Mutating a nanobody against a bacterial DUF1667 domain-containing protein

The target was a bacterial DUF1667 domain-containing protein, with this sequence: MKILTCIVCPVGCKIKIDEDGNIQGARCDRGVGFVKRELLSSERILTTTVKIEGGIVRVIPVKSSRPVSKNKLRDIVKRISNISVPAPINRGDVVYEDNDVKLVATRSVPEREDV

The starting nanobody, numbered sequentially along its chain rather than by an antibody scheme, was: QVQLVESGGGSVQAGGSLRLSCAASGSTSSINYMGWYRQAPGKQRELVAAIFSDGSAFYADFVKGRFTISRDNAKNTVYLQMNSLKPEDTAVYYCKANVSVSGRPYYREHYWGQGTQVTVSS

This is the structural model for those sequences.
């Protein structure tokens, strides 16, 4: 539950946003517009690690190619928590991609030895 | 299919230099990683240096600035310049390439050279 004070006009409505994105307490369309702009500003680049098989390290740092909505971050992290990618990895390689996110490696990782 | 041919191995005295070459032929446009590995008698094969698609390089800690990996894209050849050689550098040196496979973004084809002997005497 997020509570925002609308700054569009002198009234200063307190607007509540539930976890499903439902908006309560807005008294005018300008207040609704304000809340929608604040929700869109809650996008961020996702940075995390992904497991590597056969590399000199066990995980690589990755980032999303574009900002992703905060409300999707938990699900994305859950989906990638068990995946593993084979070394070698070049910086910039797409490590994971689905409809919500494209993750690219931020470091290069060499292969430890031949299999 | 990729074929790798190593050259430049031999015997040198400690403190000397050698330059190893690994020439790649065949379907070389999809090579996205080349590395040098070495194996001394009774030891496991270990990574020495690698060069990535963007030209950046990795060096194992034991290299300590003595070796330089480089690539000539026009010749599809990777080099390992080895300076200040020590007896403990004595090993068979192998070149390896990894190739991306169309339609399998997380799968790599692996290709090894036959190896070239490096012997460093004290």
């Amino acid at each position: 539950m997020k509570i925002l004070t609308c700054i569009v006009c002198p009234v200063g409505c307190k607007i509540k946003i539930d976890e499903d994105g439902n908006i309560q307490g807005a008294r005018c369309d300008r207040g609704v517009g304000f809340v929608k702009r604040e929700l869109l500003s809650s996008e961020r680049i996702l940075t995390t690690t992904v497991k590597i098989e056969g590399g000199i390290v066990r995980v690589i740092p990755v980032k999303s190619s574009r900002p992703v909505s905060k409300n999707k971050l938990r699900d994305i992290v859950k989906r990638i928590s068990n995946i593993s990618v084979p070394a070698p990895i070049n910086r910039g390689d797409v490590v994971y991609e689905d409809n919500d996110v494209k993750l690219v490696a931020t470091r290069s990782v060499p292969e430890r030895e031949d299999v | 299919q990729v074929q790798l041919v190593e050259s430049g191995g031999g015997s040198v005295q400690a403190g000397g230099s050698l330059r190893l070459s690994c020439a790649a032929s065949g379907s070389t446009s999809s090579i996205n990683y080349m590395g040098w590995y070495r194996q001394a008698p009774g030891k496991q094969r270990e990574l020495v240096a690698a060069i990535f698609s963007d030209g950046s390089a990795f060096y194992a800690d034991f290299v300590k600035g003595r070796f330089t990996i480089s690539r000539d894209n026009a010749k599809n050849t990777v080099y390992l310049q080895m300076n200040s050689l020590k007896p403990e550098d004595t090993a068979v040196y192998y070149c390896k390439a990894n190739v991306s496979v169309s339609g399998r973004p997380y799968y790599r084809e692996h290709y090894w050279g036959q190896g070239t002997q490096v012997t460093v005497s004290s």

All structures and binding effects here are model predictions, and experiments might show something different.

Applied to the starting binder, Y33D in CDR1 was predicted to be highly detrimental to binding. The tyrosine had rested against target P88, P110 and E111 and formed a hydrogen bond to the backbone of E111. With aspartate, the model could not place the binder reliably. The short side chain probably left the prolines uncovered while bringing a negative charge close to a glutamate.

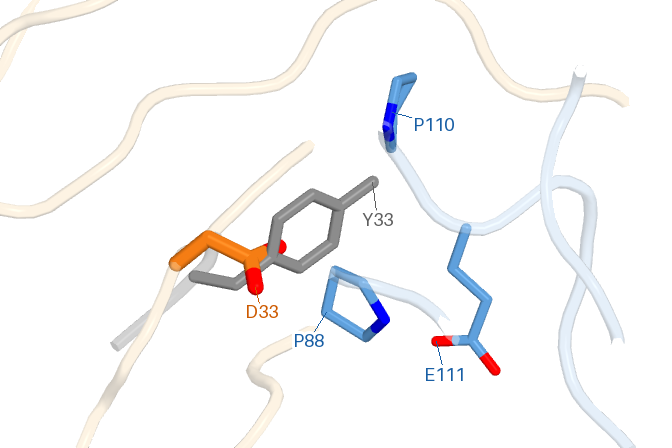
Y33D overlaid on the earlier design's pose near target P88, P110 and E111, with the old side chain gray, the new one orange and target residues blue. Dashes in these pictures mark polar contacts in a single prediction; the description keeps to bonds found in a majority of the models.

Carrying F58A in CDR2, the binder was expected to attach much less firmly. The phenylalanine had lain against target I56 and P110, and the mutant had no dependable bound structure. Alanine removes the whole ring, so the result suggested that covering this nonpolar patch mattered a good deal.

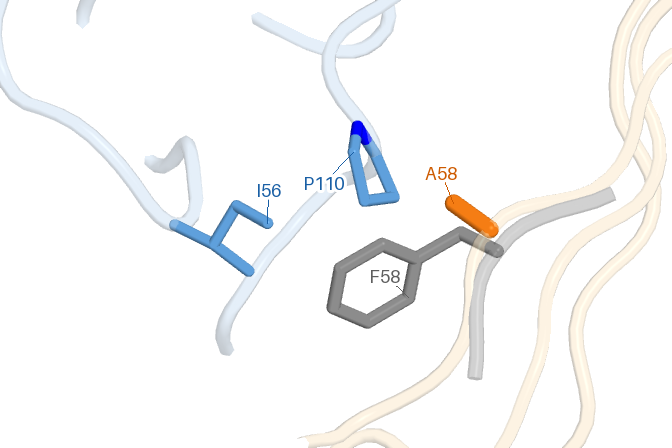
F58A, shown with target I56 and P110.

The CDR2 mutant S56T came out as likely looser than the running best, which was still the starting design. The serine had only grazed target S108, and the threonine made similarly faint contact with target R91. Nearby, binder S53 lost its backbone hydrogen bond to target N90. Threonine branches close to the main chain, and it may have nudged the loop out of position without gaining anything useful.

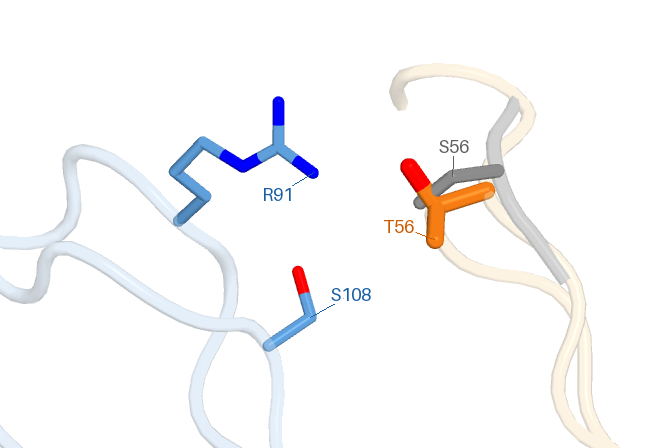
S56T, shown with target R91 and S108.

Relative to the running best, K96N in CDR3 was predicted to bind far worse. The lysine had formed salt bridges with target E111 and D114, in an acidic stretch at the end of the target chain. No trustworthy pose emerged with asparagine. Being shorter and neutral, it presumably could neither reach those carboxylates as well nor balance their charge.

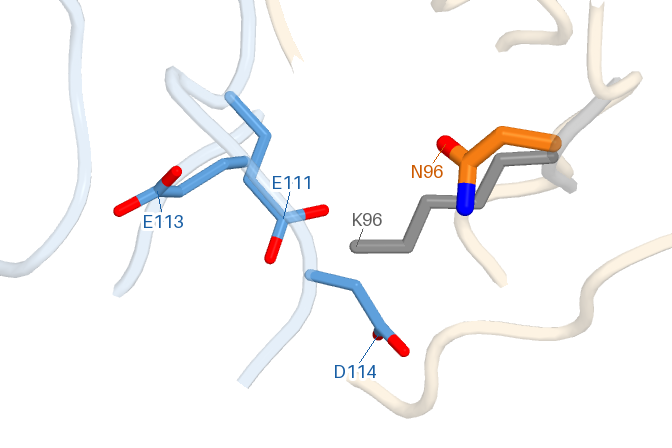
K96N overlaid on the earlier design's pose near target E111, E113 and D114.

As the model saw it, Y33H was a large loss for binding. Histidine kept an aromatic ring where tyrosine had met target P88, P110 and E111, yet the position of the binder became uncertain. Aromatic character alone was evidently insufficient. The smaller, more polar ring was probably a poor cover for the prolines and too short to reproduce the hydrogen bond.

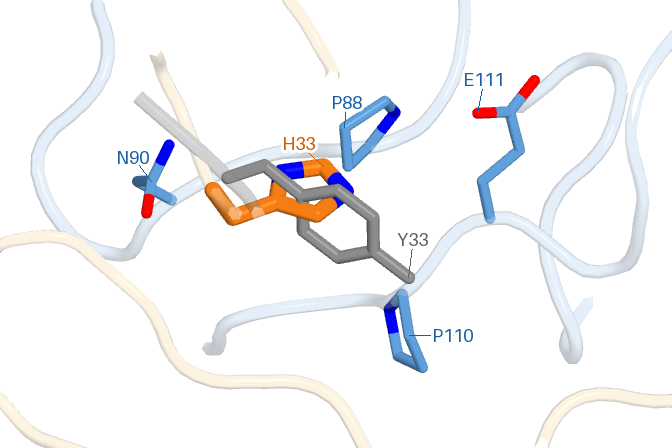
Y33H overlaid on the earlier design's pose near target P88, N90, P110 and E111.

In CDR2, F52L was predicted to do severe harm to binding. The phenylalanine had sat against target N90, S108, V109 and P110, touching separate stretches of the chain at once. The leucine mutant yielded no convincing complex. Leucine is also hydrophobic, but it is smaller and branched, which suggested that the site needed the shape of a flat ring as well.

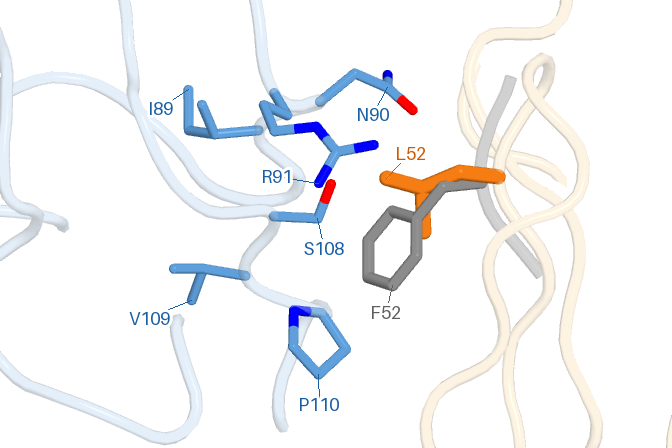
F52L overlaid on the earlier design's pose near target I89, N90, R91, S108, V109 and P110.

With F52Y, the binder was likewise expected to hold on far less firmly. Tyrosine preserved the ring that had contacted target N90 and S108 through P110 and added only a hydroxyl, but the model again failed to settle on a pose. There may have been no room or hydrogen-bonding partner for that hydroxyl. Together with the leucine result, this pointed to a site closely fitted to phenylalanine.

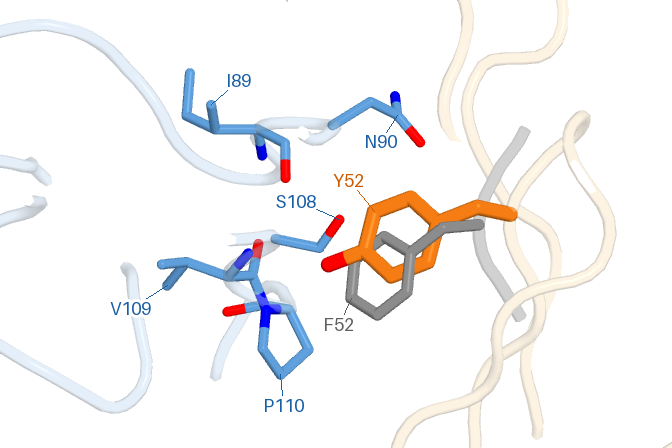
F52Y overlaid on the earlier design's pose near target I89, N90, S108, V109 and P110.

The mutant F58W was judged likely tighter than the running best. Tryptophan lay against target I56 and P110, just as phenylalanine had. Since the partners were unchanged, the likeliest explanation was that the broader indole ring covered the same patch more fully, which also fitted the loss with alanine. F58W was carried forward as the new running best.

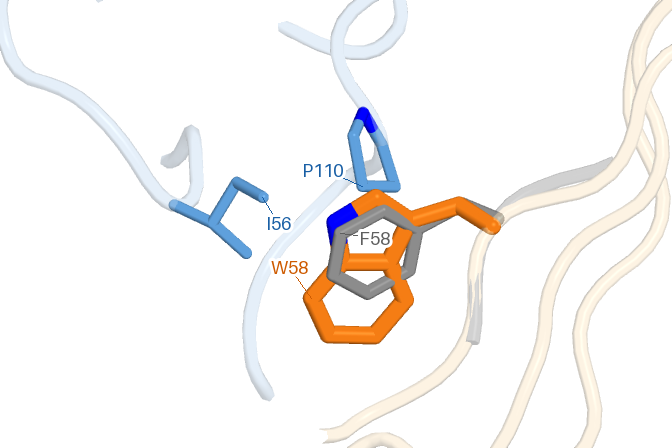
F58W, shown with target I56 and P110.

Compared with that design, H110R in CDR3 probably bound better, according to the prediction. The histidine had hardly reached target E111. Arginine formed a salt bridge with it and also leaned against E111 and target V115. A long, positively charged side chain seemed well suited to this acidic end of the target, where histidine was short and probably mostly uncharged. The running best now held F58W+H110R.

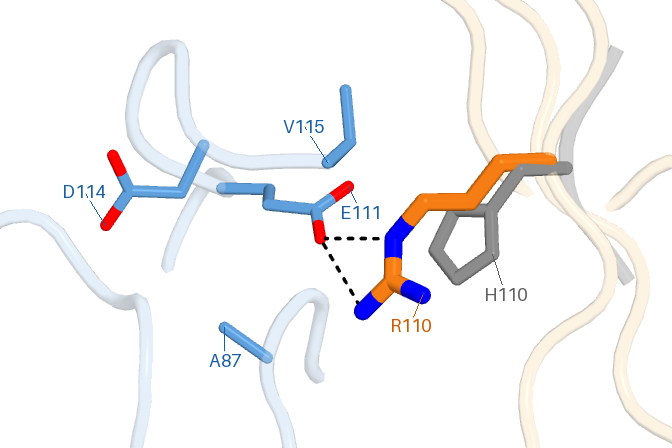
H110R, shown with target A87, E111, D114 and V115.

In the model's view, Y33M was a loss for binding. Methionine kept the packing against target P88 and P110, but gave up tyrosine's contact with E111, including the hydrogen bond to its backbone. Elsewhere, binder R108 exchanged a hydrogen bond to the backbone of target P88 for a salt bridge with target D93. Binder R45 left target E113, and binder S53 lost its backbone hydrogen bond to target N90. Unlike aspartate and histidine, methionine retained a defined pose, so nonpolar bulk appeared to do part of tyrosine's job.

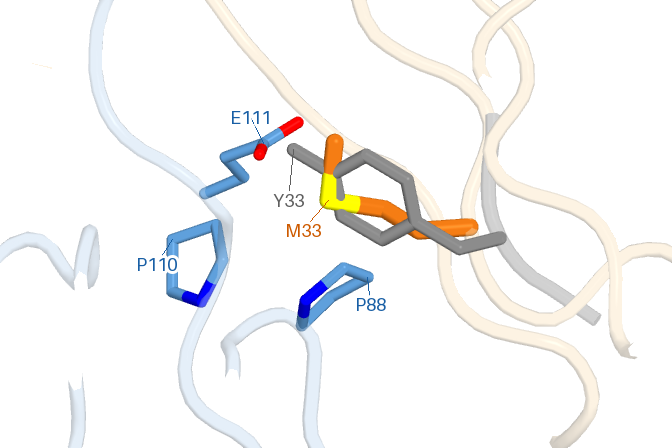
Y33M, shown with target P88, P110 and E111.

Introduced into the running best, K96Y was predicted to be strongly detrimental to binding. In this background the lysine paired with target E111, and replacing it left no reliable arrangement of the complex. Tyrosine offered length and a hydrogen-bonding group but no positive charge. As with asparagine, polarity did not seem able to stand in for the salt bridge.

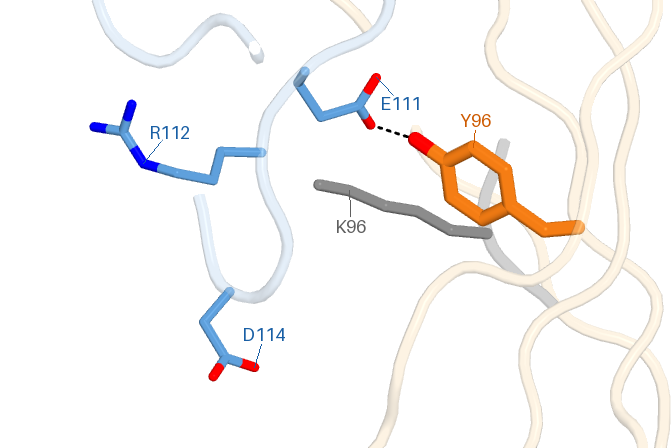
K96Y, shown with target E111, R112 and D114.

Carrying Y33N, the binder was expected to grip the target much more weakly. The model found no secure placement once tyrosine's contacts with target P88, P110 and E111 were given over to asparagine. Because asparagine is a neutral counterpart of aspartate, charge repulsion was unlikely to be the whole explanation for Y33D. A shortage of nonpolar surface against the prolines fitted both results.

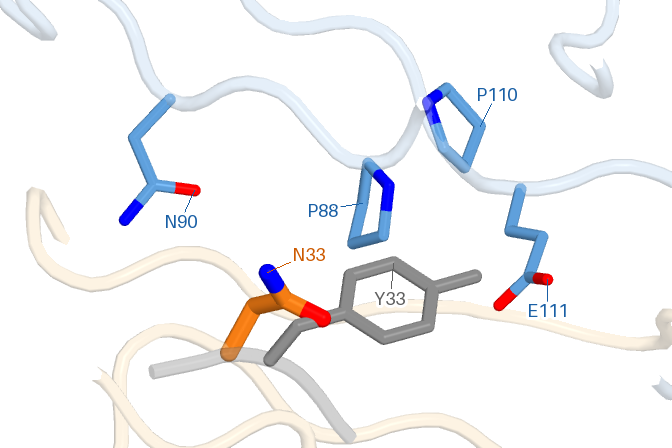
Y33N, shown with target P88, N90, P110 and E111.

The mutant S56H was modelled as likely looser than the running best. Serine's light touch on target S108 disappeared, and histidine made no lasting contact with the target. So small a change in contacts did not explain the loss well. Since threonine had also fared worse, a small residue may simply have suited this part of CDR2.

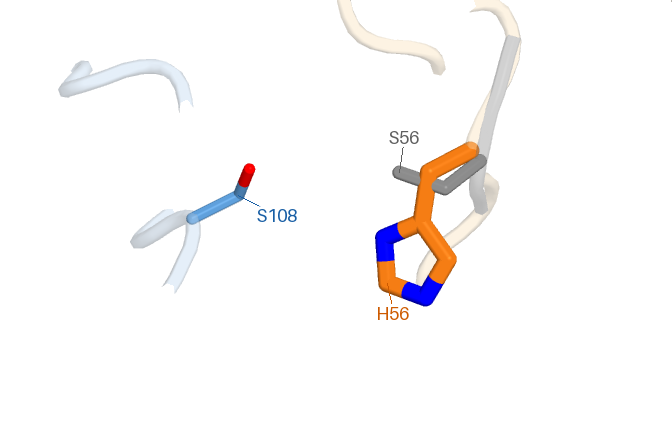
S56H, shown with target S108.

Against the running best, N98L in CDR3 was predicted to bind far worse. The asparagine had touched target P88 and formed a hydrogen bond with target E111, whereas the leucine mutant could not be positioned with any certainty. Leucine removed the hydrogen bond and put a bulkier forked tip in its place. This mutant alone could not show which change mattered more.

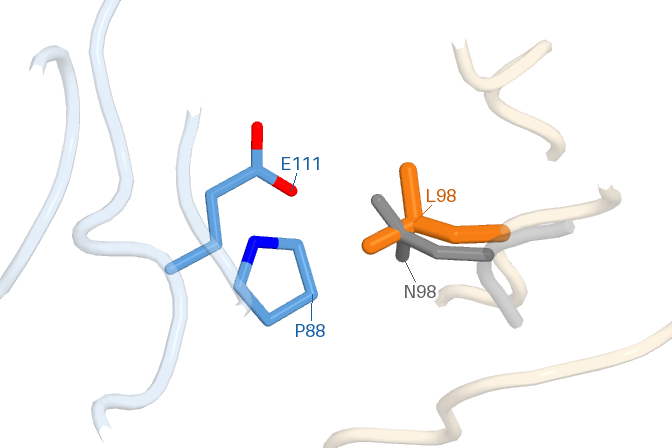
N98L, shown with target P88 and E111.

By the model's reckoning, K96F was a major loss for binding. The salt bridge from lysine to target E111 was no longer possible, and no credible pose remained. A small amide, a polar ring and a nonpolar ring had now all fared badly here. The simplest inference was that they shared one defect, the lack of a positive charge facing the acidic stretch.

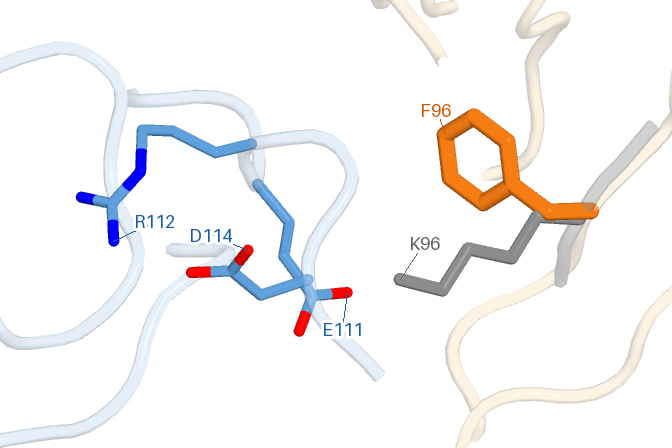
K96F overlaid on the earlier design's pose near target E111, R112 and D114.

Applied to the running best, R110P was predicted to be very damaging to binding. Proline made no persistent target contact, so arginine's salt bridge with target E111 and its packing against E111 and V115 were gone. Binder R108 also lost its hydrogen bond to the backbone of target P88, and a new contact between binder Y106 and target V95 did not compensate. Besides removing the charge, proline restricts the main chain and may have distorted CDR3.

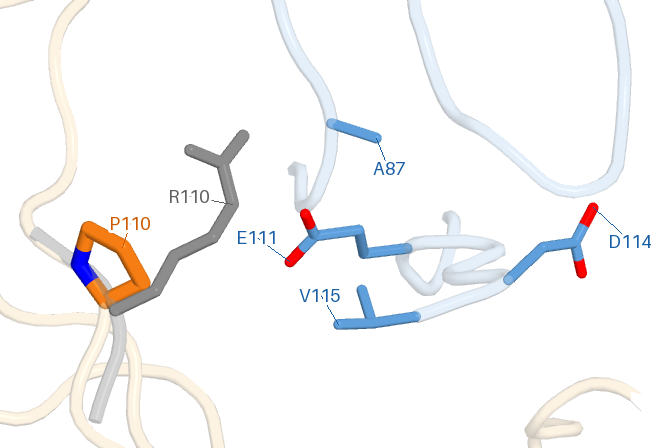
R110P, shown with target A87, E111, D114 and V115.

With R108Y in CDR3, the binder was expected to attach less firmly. The arginine had rested on target P86 and formed hydrogen bonds to the backbone of P86 and P88. Tyrosine kept the bond to P88 and spread across P86, A87 and P88, while binder Y106 gained contact with target V95. Wider packing therefore did not guarantee a better result. The lost bond to P86, or the lost positive charge near target D93, may have outweighed it.

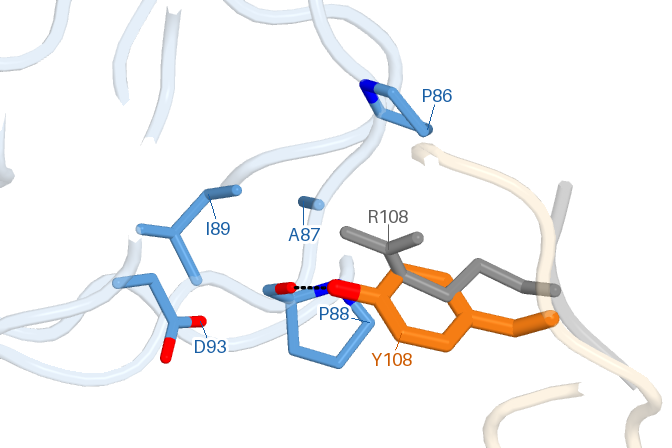
R108Y, shown with target P86, A87, P88, I89 and D93.

The mutant N98V emerged as likely tighter than the running best. Valine still touched target P88 but lacked asparagine's hydrogen bond to target E111. Further along CDR3, binder S102 and the backbone of G103 gained hydrogen bonds to the backbone of target V94, and binder P105 settled against target V85. Binder Y33 no longer packed against E111, nor binder R45 against target E113. Valine favors an extended main chain and may have set the loop up for its new contacts. The hydrogen bond at position 98 was evidently dispensable, so leucine's trouble had more probably been its size or shape. N98V joined the running best.

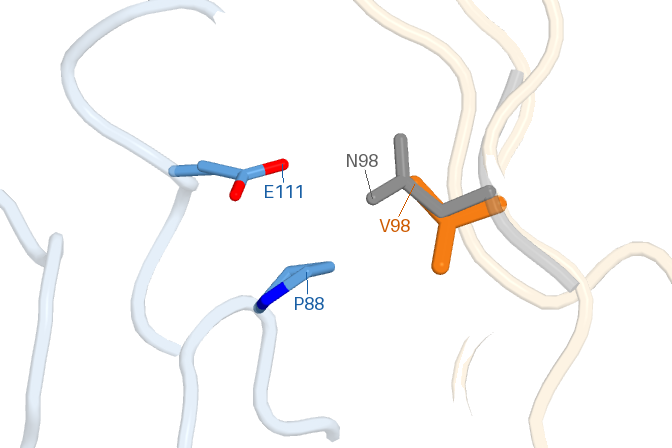
N98V, shown with target P88 and E111.

Relative to this running best, W58T was predicted to bind much worse. Threonine still touched target I56 and P110, as tryptophan had, and binder L47 and A50 gained contact with I56 and P110 respectively. However, binder S53 lost its hydrogen bonds to target N90, and binder N32 now bonded to N90 through its side chain rather than its backbone. The binder may have shifted to fill the space left by the ring. As with alanine, a small residue seemed unable to cover this patch adequately.

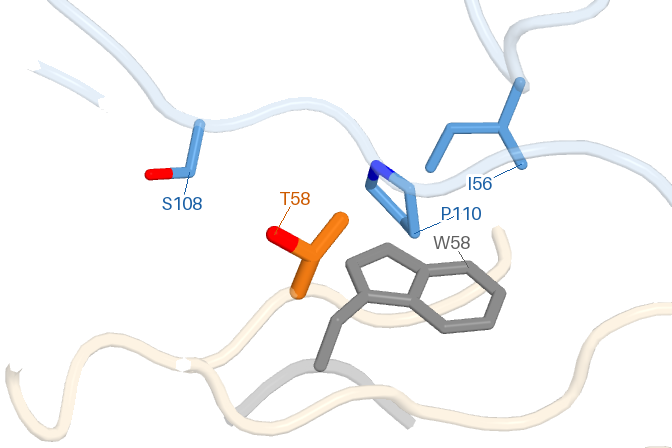
W58T, shown with target I56, S108 and P110.

The best design overall carried F58W+N98V+H110R and was predicted to bind far better than the starting nanobody, with a confidently modelled interface. Its sequence was: QVQLVESGGGSVQAGGSLRLSCAASGSTSSINYMGWYRQAPGKQRELVAAIFSDGSAWYADFVKGRFTISRDNAKNTVYLQMNSLKPEDTAVYYCKAVVSVSGRPYYRERYWGQGTQVTVSS

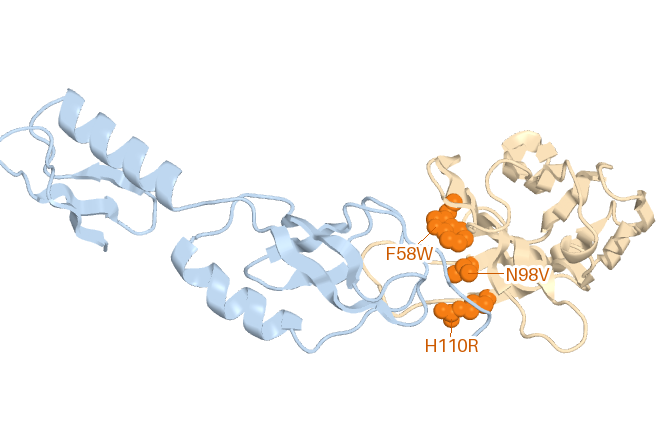
The whole final complex, with the target pale blue, the binder pale orange and the side chains that differ from the start as orange spheres.

The predictions favored a binder that covered target P88, P110 and I56 with well-fitted aromatic rings. That meant tyrosine at binder position 33, which also bonded to the backbone of target E111, phenylalanine at 52, and a large ring at 58, where tryptophan did best. They also favored positive charge facing the target's acidic end, with binder K96 and R110 both pairing with E111. In CDR3, a compact valine at 98 and arginine at 108 were preferred, alongside hydrogen bonds to the target backbone at P86, P88 and V94.

Around this core, binder N32 and S53 bonded to target N90, and binder D54 and R45 paired with target R91 and D114, although none of these binder residues was mutated. The changes the predictions disfavored were smaller or more polar residues at 33 and small ones at 58, leucine or tyrosine at 52, enlargement of the serine at 56, loss of the positive charge at 96 or 108, leucine at 98, and proline at 110.